# Binder variants for phosphoribosylformylglycinamidine cyclo-ligase

The target is phosphoribosylformylglycinamidine cyclo-ligase from Pseudomonadota.

Target sequence: MRKIIDVSGCDPQTTLLEGKPLADHLLEPTRIYVKSVLELIENVDVHAIAHLTGGGFWENIPRVLPENTQAVINESSWQWPAIFTWLQTAGNVSRHEMYRTFNCGVGMVIALSAPEADKALALLNEKGENAWKIGIIKASDSEQRVVIE

Starting binder: QSLKERLAAIKAKYQDATSEEANEEFLDALQEAYDDNFKKMREENGFEPEVIIGVSHTLSRSGREFVKKHLFGLN

A model of the two together, with the target as the first chain:
Amino acid sequence: MRKIIDVSGCDPQTTLLEGKPLADHLLEPTRIYVKSVLELIENVDVHAIAHLTGGGFWENIPRVLPENTQAVINESSWQWPAIFTWLQTAGNVSRHEMYRTFNCGVGMVIALSAPEADKALALLNEKGENAWKIGIIKASDSEQRVVIE
Amino acid sequence: QSLKERLAAIKAKYQDATSEEANEEFLDALQEAYDDNFKKMREENGFEPEVIIGVSHTLSRSGREFVKKHLFGLN
């Protein structure tokens, strides 16, 4: 059956986001990571990978964390793609729910030592990916496994 | 099965994949292969603080379906 969101009257063909129809943002093909990530794992000592699917940051990252550690995500390390900012405003979605429901522009996160992280960034960016240091994993007794600050 | 063996199997299965579905299966298979790796390293070597790298992504296949259904009322 139909679901209704409080953006009634929004036409994806005529609503513009960064000068393009909203429909173009919604239909943009998913990035295919296979070749770049295969090269990464063959050349860099990757310790963990979290694919940010349903449950987002809150549910996918803790799966790969050792006991008594916490992932601290630096929110200012990236800008949400405009489609996510639009979705948050149009849907009146809380910040917490945005990071649960959507990836907010981050498809996966990778844990490594600091020297290996520098090598990984160089390799991924040379292969045409947009990769950056998004946070750290530290020792912690906190019940909160992921902090986005 | 060792991490090295799991990764070799994943490469063999996915190295030529070009579809969105295969890409998502590849990432899920990788996550599963690494599922206990960091935990085991801590048990064997102790914990050192680590860097997290993010890799950019657009709206996922499931994100597009969510938007179609909940924002525009499409099935």
């Amino acid at each position: 059956m139909r679901k209704i969101i409080d953006v009634s009257g929004c036409d994806p063909q005529t609503t513009l986001l960064e000068g393009k129809p909203l429909a173009d943002h919604l239909l943009e093909p998913t990035r295919i990571y296979v070749k770049s990530v295969l090269e990464l794992i063959e050349n860099v000592d990757v310790h963990a990978i979290a694919h940010l699917t349903g449950g987002g940051f809150w549910e996918n990252i803790p799966r790969v964390l050792p006991e008594n550690t916490q992932a601290v995500i630096n929110e200012s390390s990236w800008q949400w793609p405009a489609i996510f900012t639009w979705l948050q405003t149009a849907g009146n979605v809380s910040r917490h729910e945005m990071y649960r429901t959507f990836n907010c522009g981050v498809g996966m996160v990778i844990a490594l030592s600091a020297p290996e992280a520098d090598k990984a960034l160089a390799l991924l960016n040379e292969k045409g990916e947009n990769a950056w240091k998004i946070g750290i994993i530290k020792a912690s007794d906190s019940e909160q496994r992921v902090v986005i600050e | 099965q060792s991490l090295k063996e799991r990764l070799a199997a994943i490469k063999a299965k996915y190295q030529d994949a070009t579809s969105e579905e295969a890409n998502e299966e590849f990432l899920d298979a990788l996550q599963e292969a690494y599922d206990d790796n960091f935990k085991k390293m801590r048990e064997e070597n102790g914990f050192e603080p680590e860097v997290i790298i993010g890799v950019s992504h657009t709206l996922s296949r499931s994100g597009r379906e969510f938007v179609k259904k909940h924002l525009f009322g499409l099935n």

All structures and binding effects described here are computed predictions, not measurements.

1. K11D, L27A and R64P together score about level with the starting binder, which remains the parent sequence. Asp11 replaces a salt bridge to target Glu42 with a like-charge pairing. Ala27 keeps target His51 but loses Tyr33 and Met108, and Pro64 gives up arginine's hydrogen bonds. New contacts, including a hydrogen bond from binder Glu24 to target His51, may compensate.

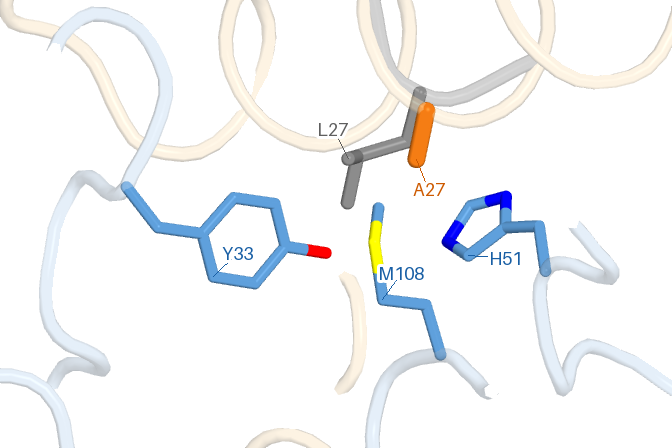
L27A, with the old side chain gray, the new one orange, and target Tyr33, His51 and Met108 blue. The close-ups each come from a single predicted structure, whose polar contacts are dashed; the discussion ignores those that don't recur across predictions.

2. With I52M, K69W and L71K, computed binding holds steady. Met52 keeps the binder strand's backbone hydrogen bonds and sits among much the same nonpolar target residues as isoleucine. In the third helix, Trp69 makes no lasting contact, and Lys71 lets go of target Ile5 and Val7, suggesting that leucine adds little there.

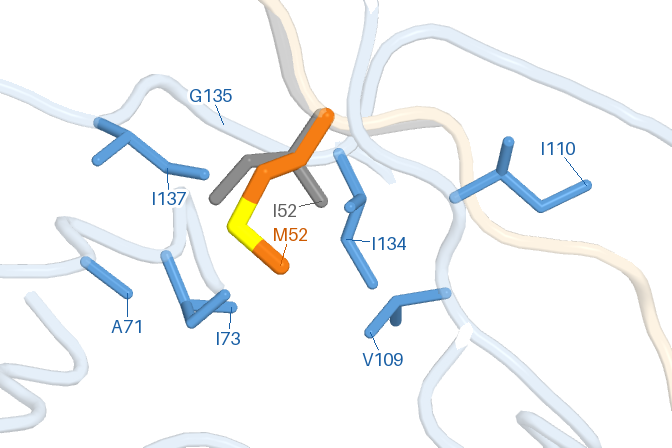
I52M among target Ala71, Ile73, Val109 and Ile137.

3. H57Y, R61N and K69E leave predicted binding about the same. In the loop after the binder's strand, Tyr57 reproduces histidine's contacts with target Thr30, Tyr33 and Gly107, along with its backbone hydrogen bond to Gly105. Binder positions 61 and 69 hardly engage the target before or after.

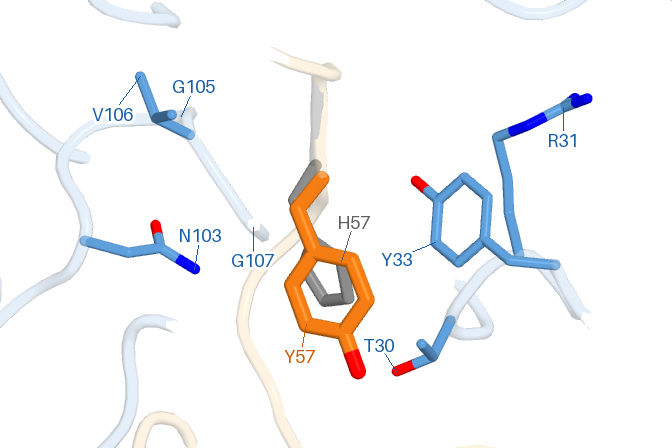
H57Y beside target Thr30, Tyr33, Gly105 and Gly107.

4. The candidate carrying H57W and R64L scores alongside the parent sequence. Trp57 keeps the backbone bond to target Gly105 but moves its large ring over to Pro81, Ile83 and Phe84. Leu64 still touches target Leu26 while losing the hydrogen bonds to Glu28 and Thr30, which again appear dispensable.

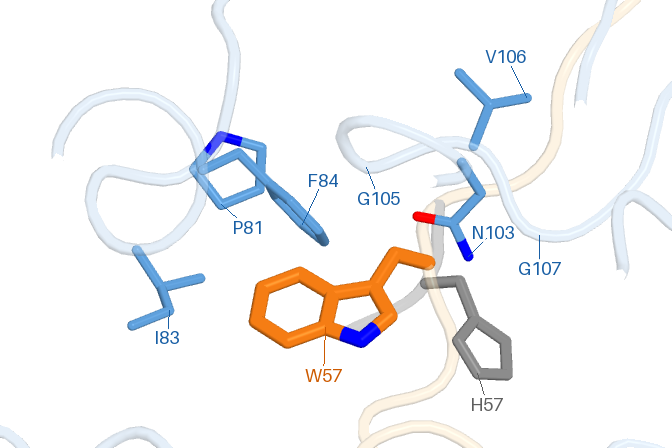
H57W with target Pro81, Ile83, Phe84 and Gly105.

5. L27I, Q31T and I53L make no clear difference to the modelled interaction. In the second helix, Ile27 retains leucine's partners, while the shorter Thr31 loses a hydrogen bond to the backbone of target His51 and meets Ile49 instead. Leu53 preserves the strand's pairing with target Ile110 and its contact with Leu121.

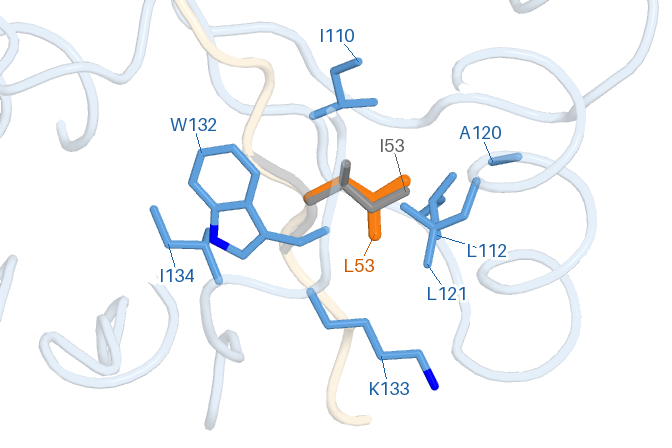
I53L near target Ile110, Leu121 and Lys133.

6. After E50S and I52L, the candidate is about as likely to bind, by the model. Ser50 loses target Leu112 but still hydrogen-bonds to His47, and Leu52 rests against target Ala71, Val109 and Ile137 as isoleucine does. Both keep their backbone pairing, which may matter more than exact side-chain shape.

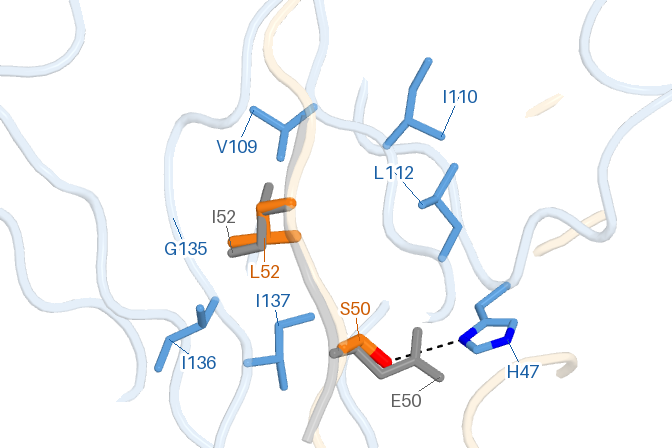
I52L and E50S with target His47, Val109, Leu112 and Ile137.

7. Combining K39Y with E50N leaves computed binding essentially unchanged. Tyr39 only grazes target Pro66, giving up lysine's hydrogen bond to the Arg63 backbone and its contacts with Val64 and Leu65. Asn50 keeps glutamate's hydrogen bonds to target His47 and Leu112, so a negative charge seems unnecessary here.

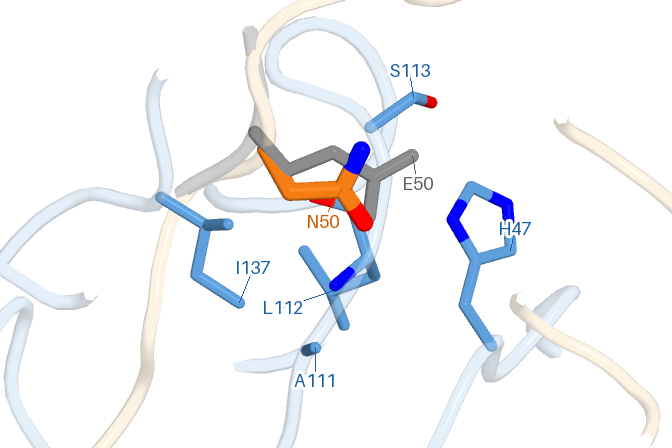
E50N beside target His47, Leu112 and Ile137.

8. Y14L, P49V and F66Y score on a par with the parent sequence. Leu14 stays at the fringe, by target Val34. Val49 picks up target Ile136, and Tyr66 adds target Ile4 while keeping Thr101 and Phe102. The extra contacts bring no evident net benefit.

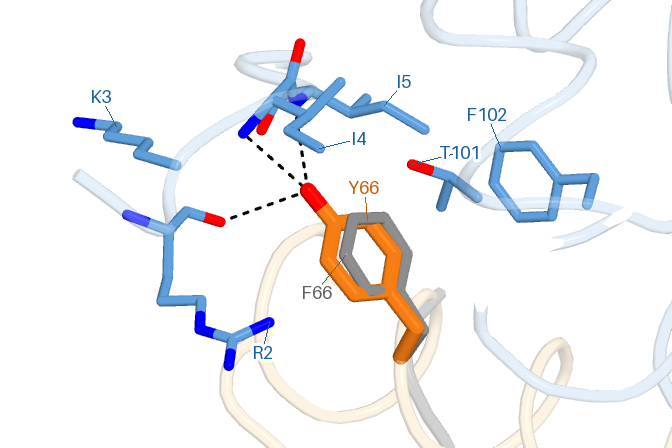
F66Y with target Ile4, Thr101 and Phe102.

9. With F47Y and L71V, predicted binding is much the same. Tyr47, in the loop before the strand, loses target Thr69, Ile137 and Lys138 and only brushes Ala139. Val71 matches leucine's contacts with target Ile5 and Val7. New backbone hydrogen bonds from binder Phe38 and Pro49 may offset the loop's losses.

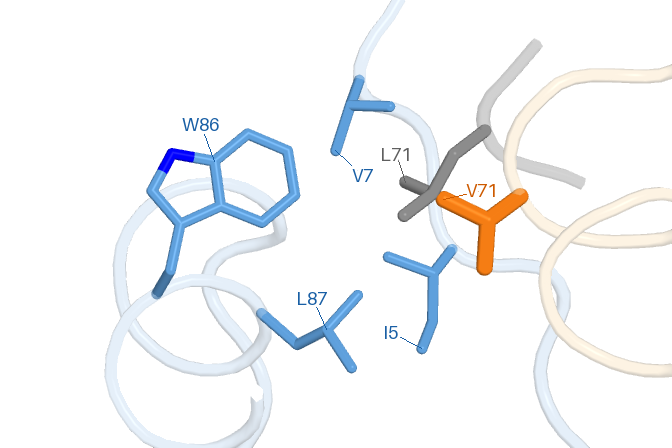
L71V near target Ile5, Val7, Trp86 and Leu87.

10. Q31N and E50D neither strengthen nor weaken the modelled interaction appreciably. Each shortens a side chain by one carbon while keeping its chemistry. Asn31 hydrogen-bonds to the target backbone at Ile49 and His51, and Asp50 preserves the bonds to target His47, Leu112 and Ile137.

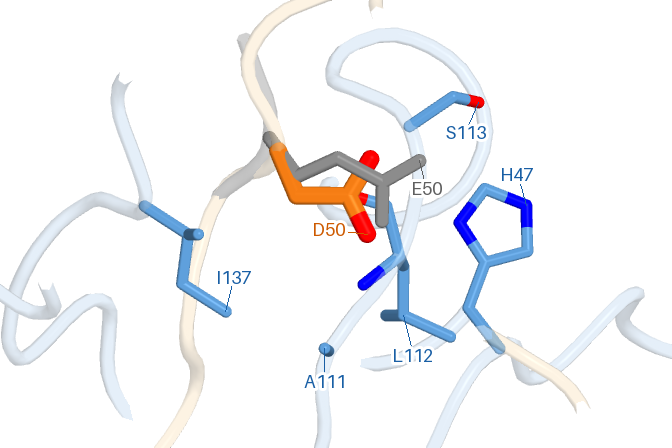
E50D with target His47, Ala111, Leu112 and Ile137.

11. E20Y, Y34T and I53Q score below the parent sequence and are dropped. Tyr20 loses a hydrogen bond to target Thr30. Thr34 bonds to the backbone of target Ile49 but lacks tyrosine's reach to Val46 and His47. Gln53 keeps the strand pairing yet puts a polar amide between target Leu112 and Leu121. Any of these could contribute.

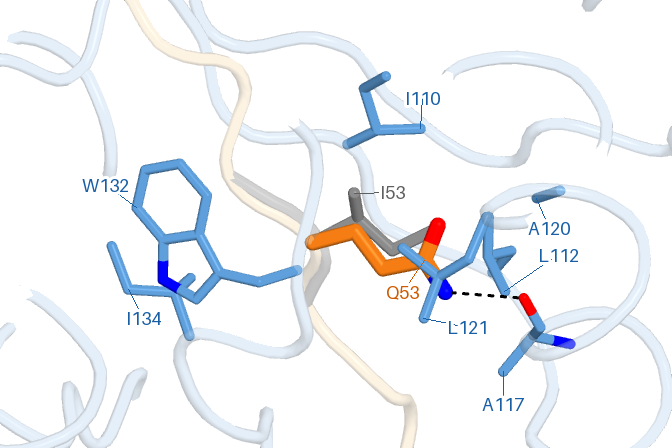
I53Q among target Leu112, Ala117, Leu121 and Trp132.

12. With L30R, K39I and F66H, computed binding goes down sharply, so the parent sequence stays. Arg30 leaves target Ile49 for Ile41, bringing a charge onto a nonpolar surface. Ile39 keeps only target Pro66, while His66 retains target Thr101 and Phe102. Since candidate 7 tolerates similar losses at binder position 39, arginine is the likeliest cause, though it is not tested alone.

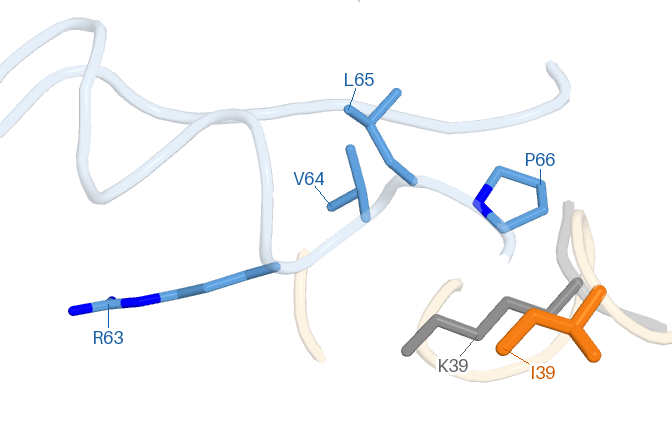
K39I beside target Arg63, Val64, Leu65 and Pro66.

13. A17F, G54W and H57S make predicted binding weaker, and none is kept. Phe17 remains peripheral. Trp54 reaches target Tyr33 and Met108 but loses glycine's backbone bond to Trp132, and Ser57 loses histidine's packing and the backbone bond to target Gly105. A bulky ring in mid-strand may disturb the pairing along this stretch.

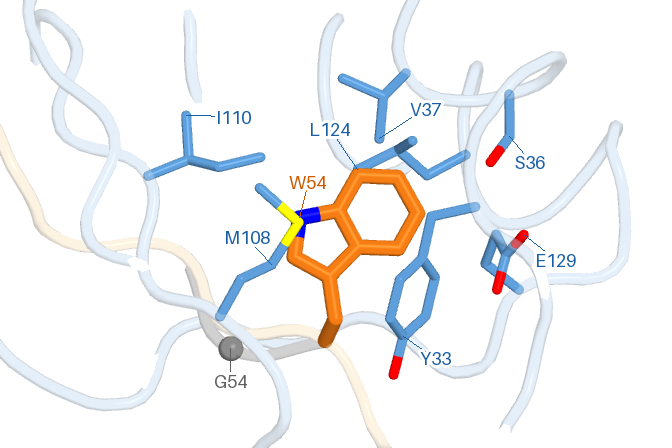
G54W, with the old binder laid onto the new pose, near target Tyr33, Val37 and Met108.

14. E50W and H57N score above the parent sequence, and both are carried forward. Trp50 loses the hydrogen bond to target His47 but lies against Ser113 and Ile137, with its backbone pairing intact. Asn57 keeps the bond to target Gly105 and adds hydrogen bonds to Tyr33 and the Arg31 backbone. Its compact amide, both donor and acceptor, plausibly suits this polar spot, although either change could supply the gain.

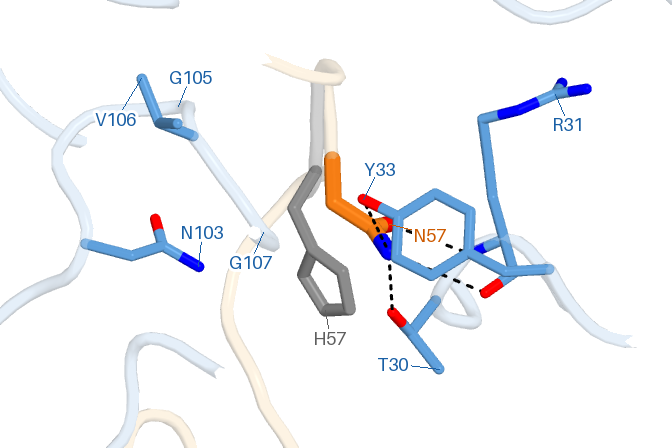
H57N with target Thr30, Arg31, Tyr33 and Gly105.

15. Adding N23M and F47P to the new parent sequence leaves computed binding about level. Met23 trades hydrogen bonds to the target backbone for packing along Arg31 through Val34, perhaps an even exchange. Pro47 has no stable contact, another hint that the binder can spare phenylalanine here.

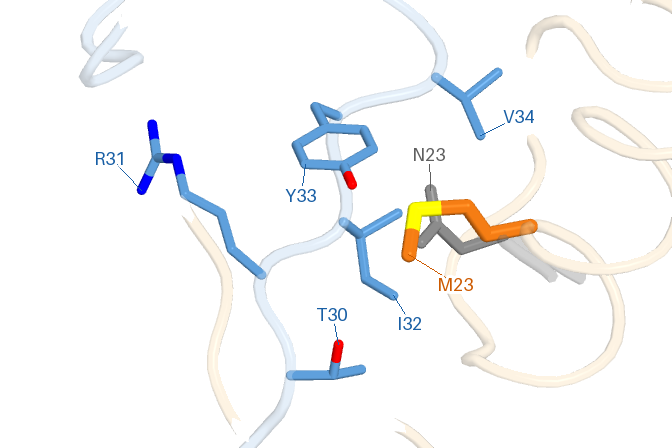
N23M along target Arg31, Ile32, Tyr33 and Val34.

16. Q31D and F66W give similar predicted binding and are not retained. Asp31 forms a salt bridge with target Arg63 but gives up Ile49, Val64 and the His51 backbone. Trp66 keeps target Thr101 and Phe102 while exchanging Met1 for Val93. Gains and losses may simply cancel.

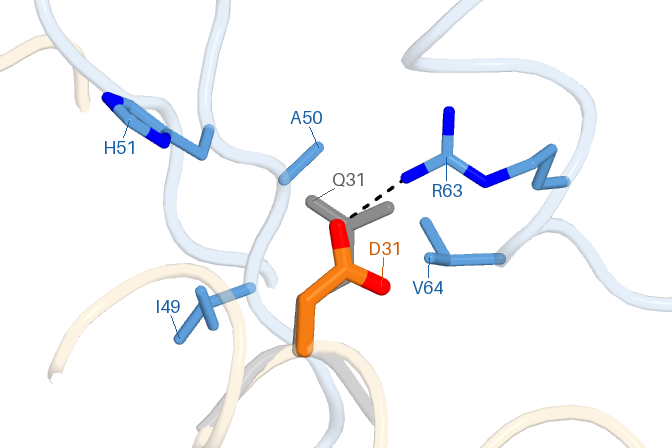
Q31D near target Ile49, His51, Arg63 and Val64.

17. With E24D, K39S and L71Y, the modelled interaction gets stronger, and all three join the parent sequence. Asp24 adds a hydrogen bond to target His51, and Ser39 settles against target Pro66. Tyr71 leaves target Val7 and Ser8 to lie among Ile5, Trp86, Leu87, Ala90 and Gly91, hydrogen-bonding to the Leu87 backbone. A ring with a polar tip seems well matched to that site, though its share of the gain is not isolated.

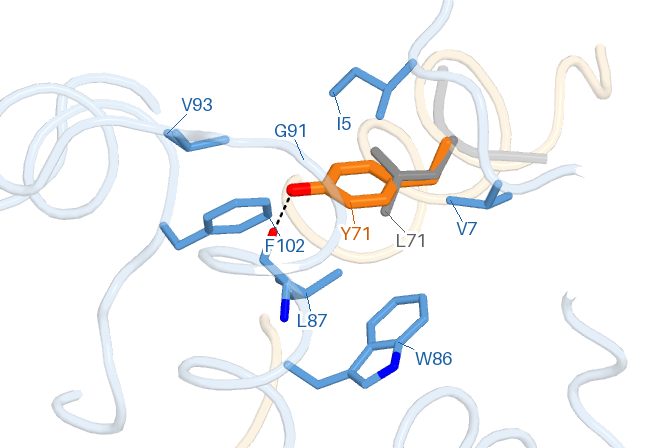
L71Y among target Ile5, Trp86, Leu87 and Gly91.

18. F26N, L27E and Y71V make the candidate less likely to bind, by the model, and it is set aside. Asn26 loses target Val37 and Leu38. Glu27 hydrogen-bonds to target His51 but places a charge beside Tyr33 and Met108. Val71 falls back to target Ile5 and Val7. Poorer hydrophobic packing by both binder helices is a reasonable explanation.

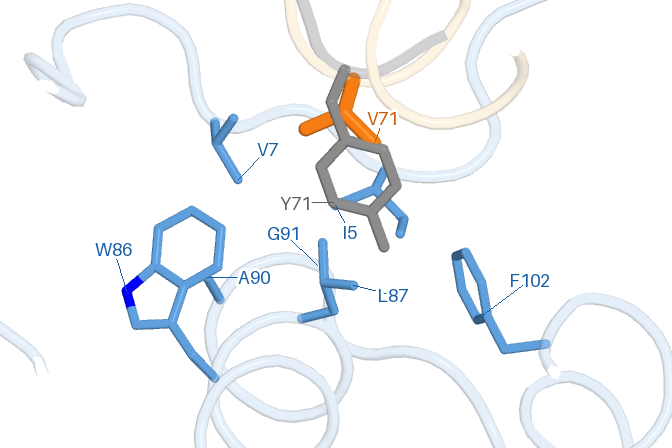
Y71V with target Ile5, Val7, Trp86 and Leu87.

19. L27Y and Y71L score far below the parent sequence, which stands. Leu71 touches target Ile5, Val7 and Trp86 but loses Leu87, Ala90 and Gly91. Tyr27 adds target Val37, yet nearby binder Asn23 loses its hydrogen bonds to the target backbone. The larger ring may shift the second helix, compounding the loss of binder Tyr71.

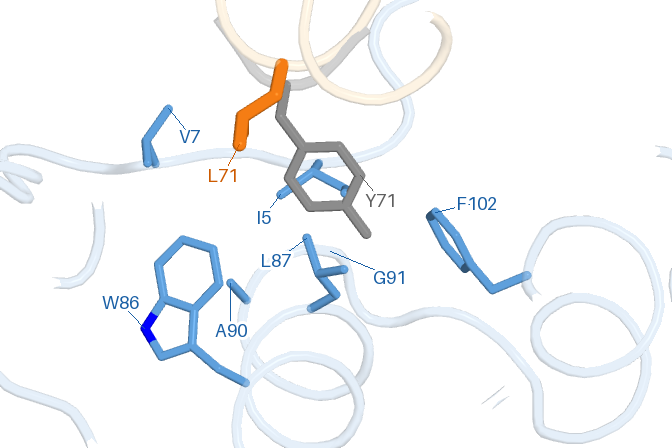
Y71L with target Ile5, Val7, Trp86 and Leu87.

Candidate 17 ranks highest in the series. It carries E24D, K39S, E50W, H57N and L71Y, has a confidently modelled interface, and shows far stronger predicted binding than the starting binder.

Final sequence: QSLKERLAAIKAKYQDATSEEANDEFLDALQEAYDDNFSKMREENGFEPWVIIGVSNTLSRSGREFVKKHYFGLN

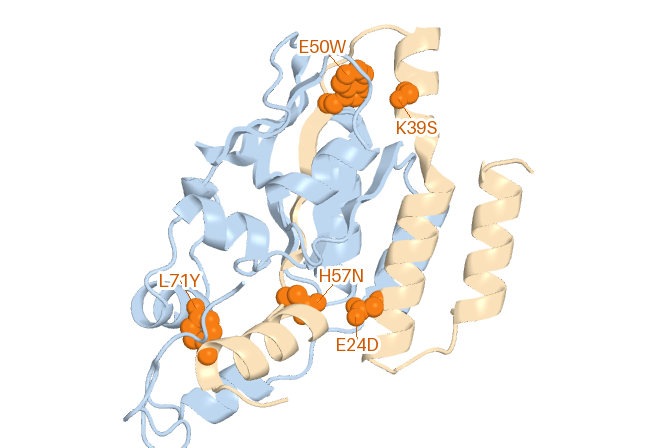
The final complex, with the target pale blue, the binder pale orange and side chains that differ from the start as orange spheres.

Against this target, the predictions favor a second helix with a hydrophobic face: binder Phe26, Leu27 or Ile27, Leu30 and Tyr34, covering the target around Tyr33, Val37, Ala48 and Ile49. Beside that face, binder Asp24 can hydrogen-bond to target His51. They also favor intact backbone pairing along binder positions 50 to 56, with nonpolar side chains at 52 and 53 and glycine at 54. Position 50 accepts anything tried, from serine to tryptophan.

Further along, the best-scoring design combines packing with hydrogen bonding, using binder Asn57 against target Arg31 and Tyr33, and binder Tyr71 against target Trp86 and Leu87. Binder positions 31, 47 and 64 appear forgiving.

Because every candidate combines changes, the warnings are inferences. The predictions argue against a charge at binder position 27 or 30, a large ring at 27 or 54, a polar side chain at 26 or 53, and smaller replacements for Tyr34 or Tyr71.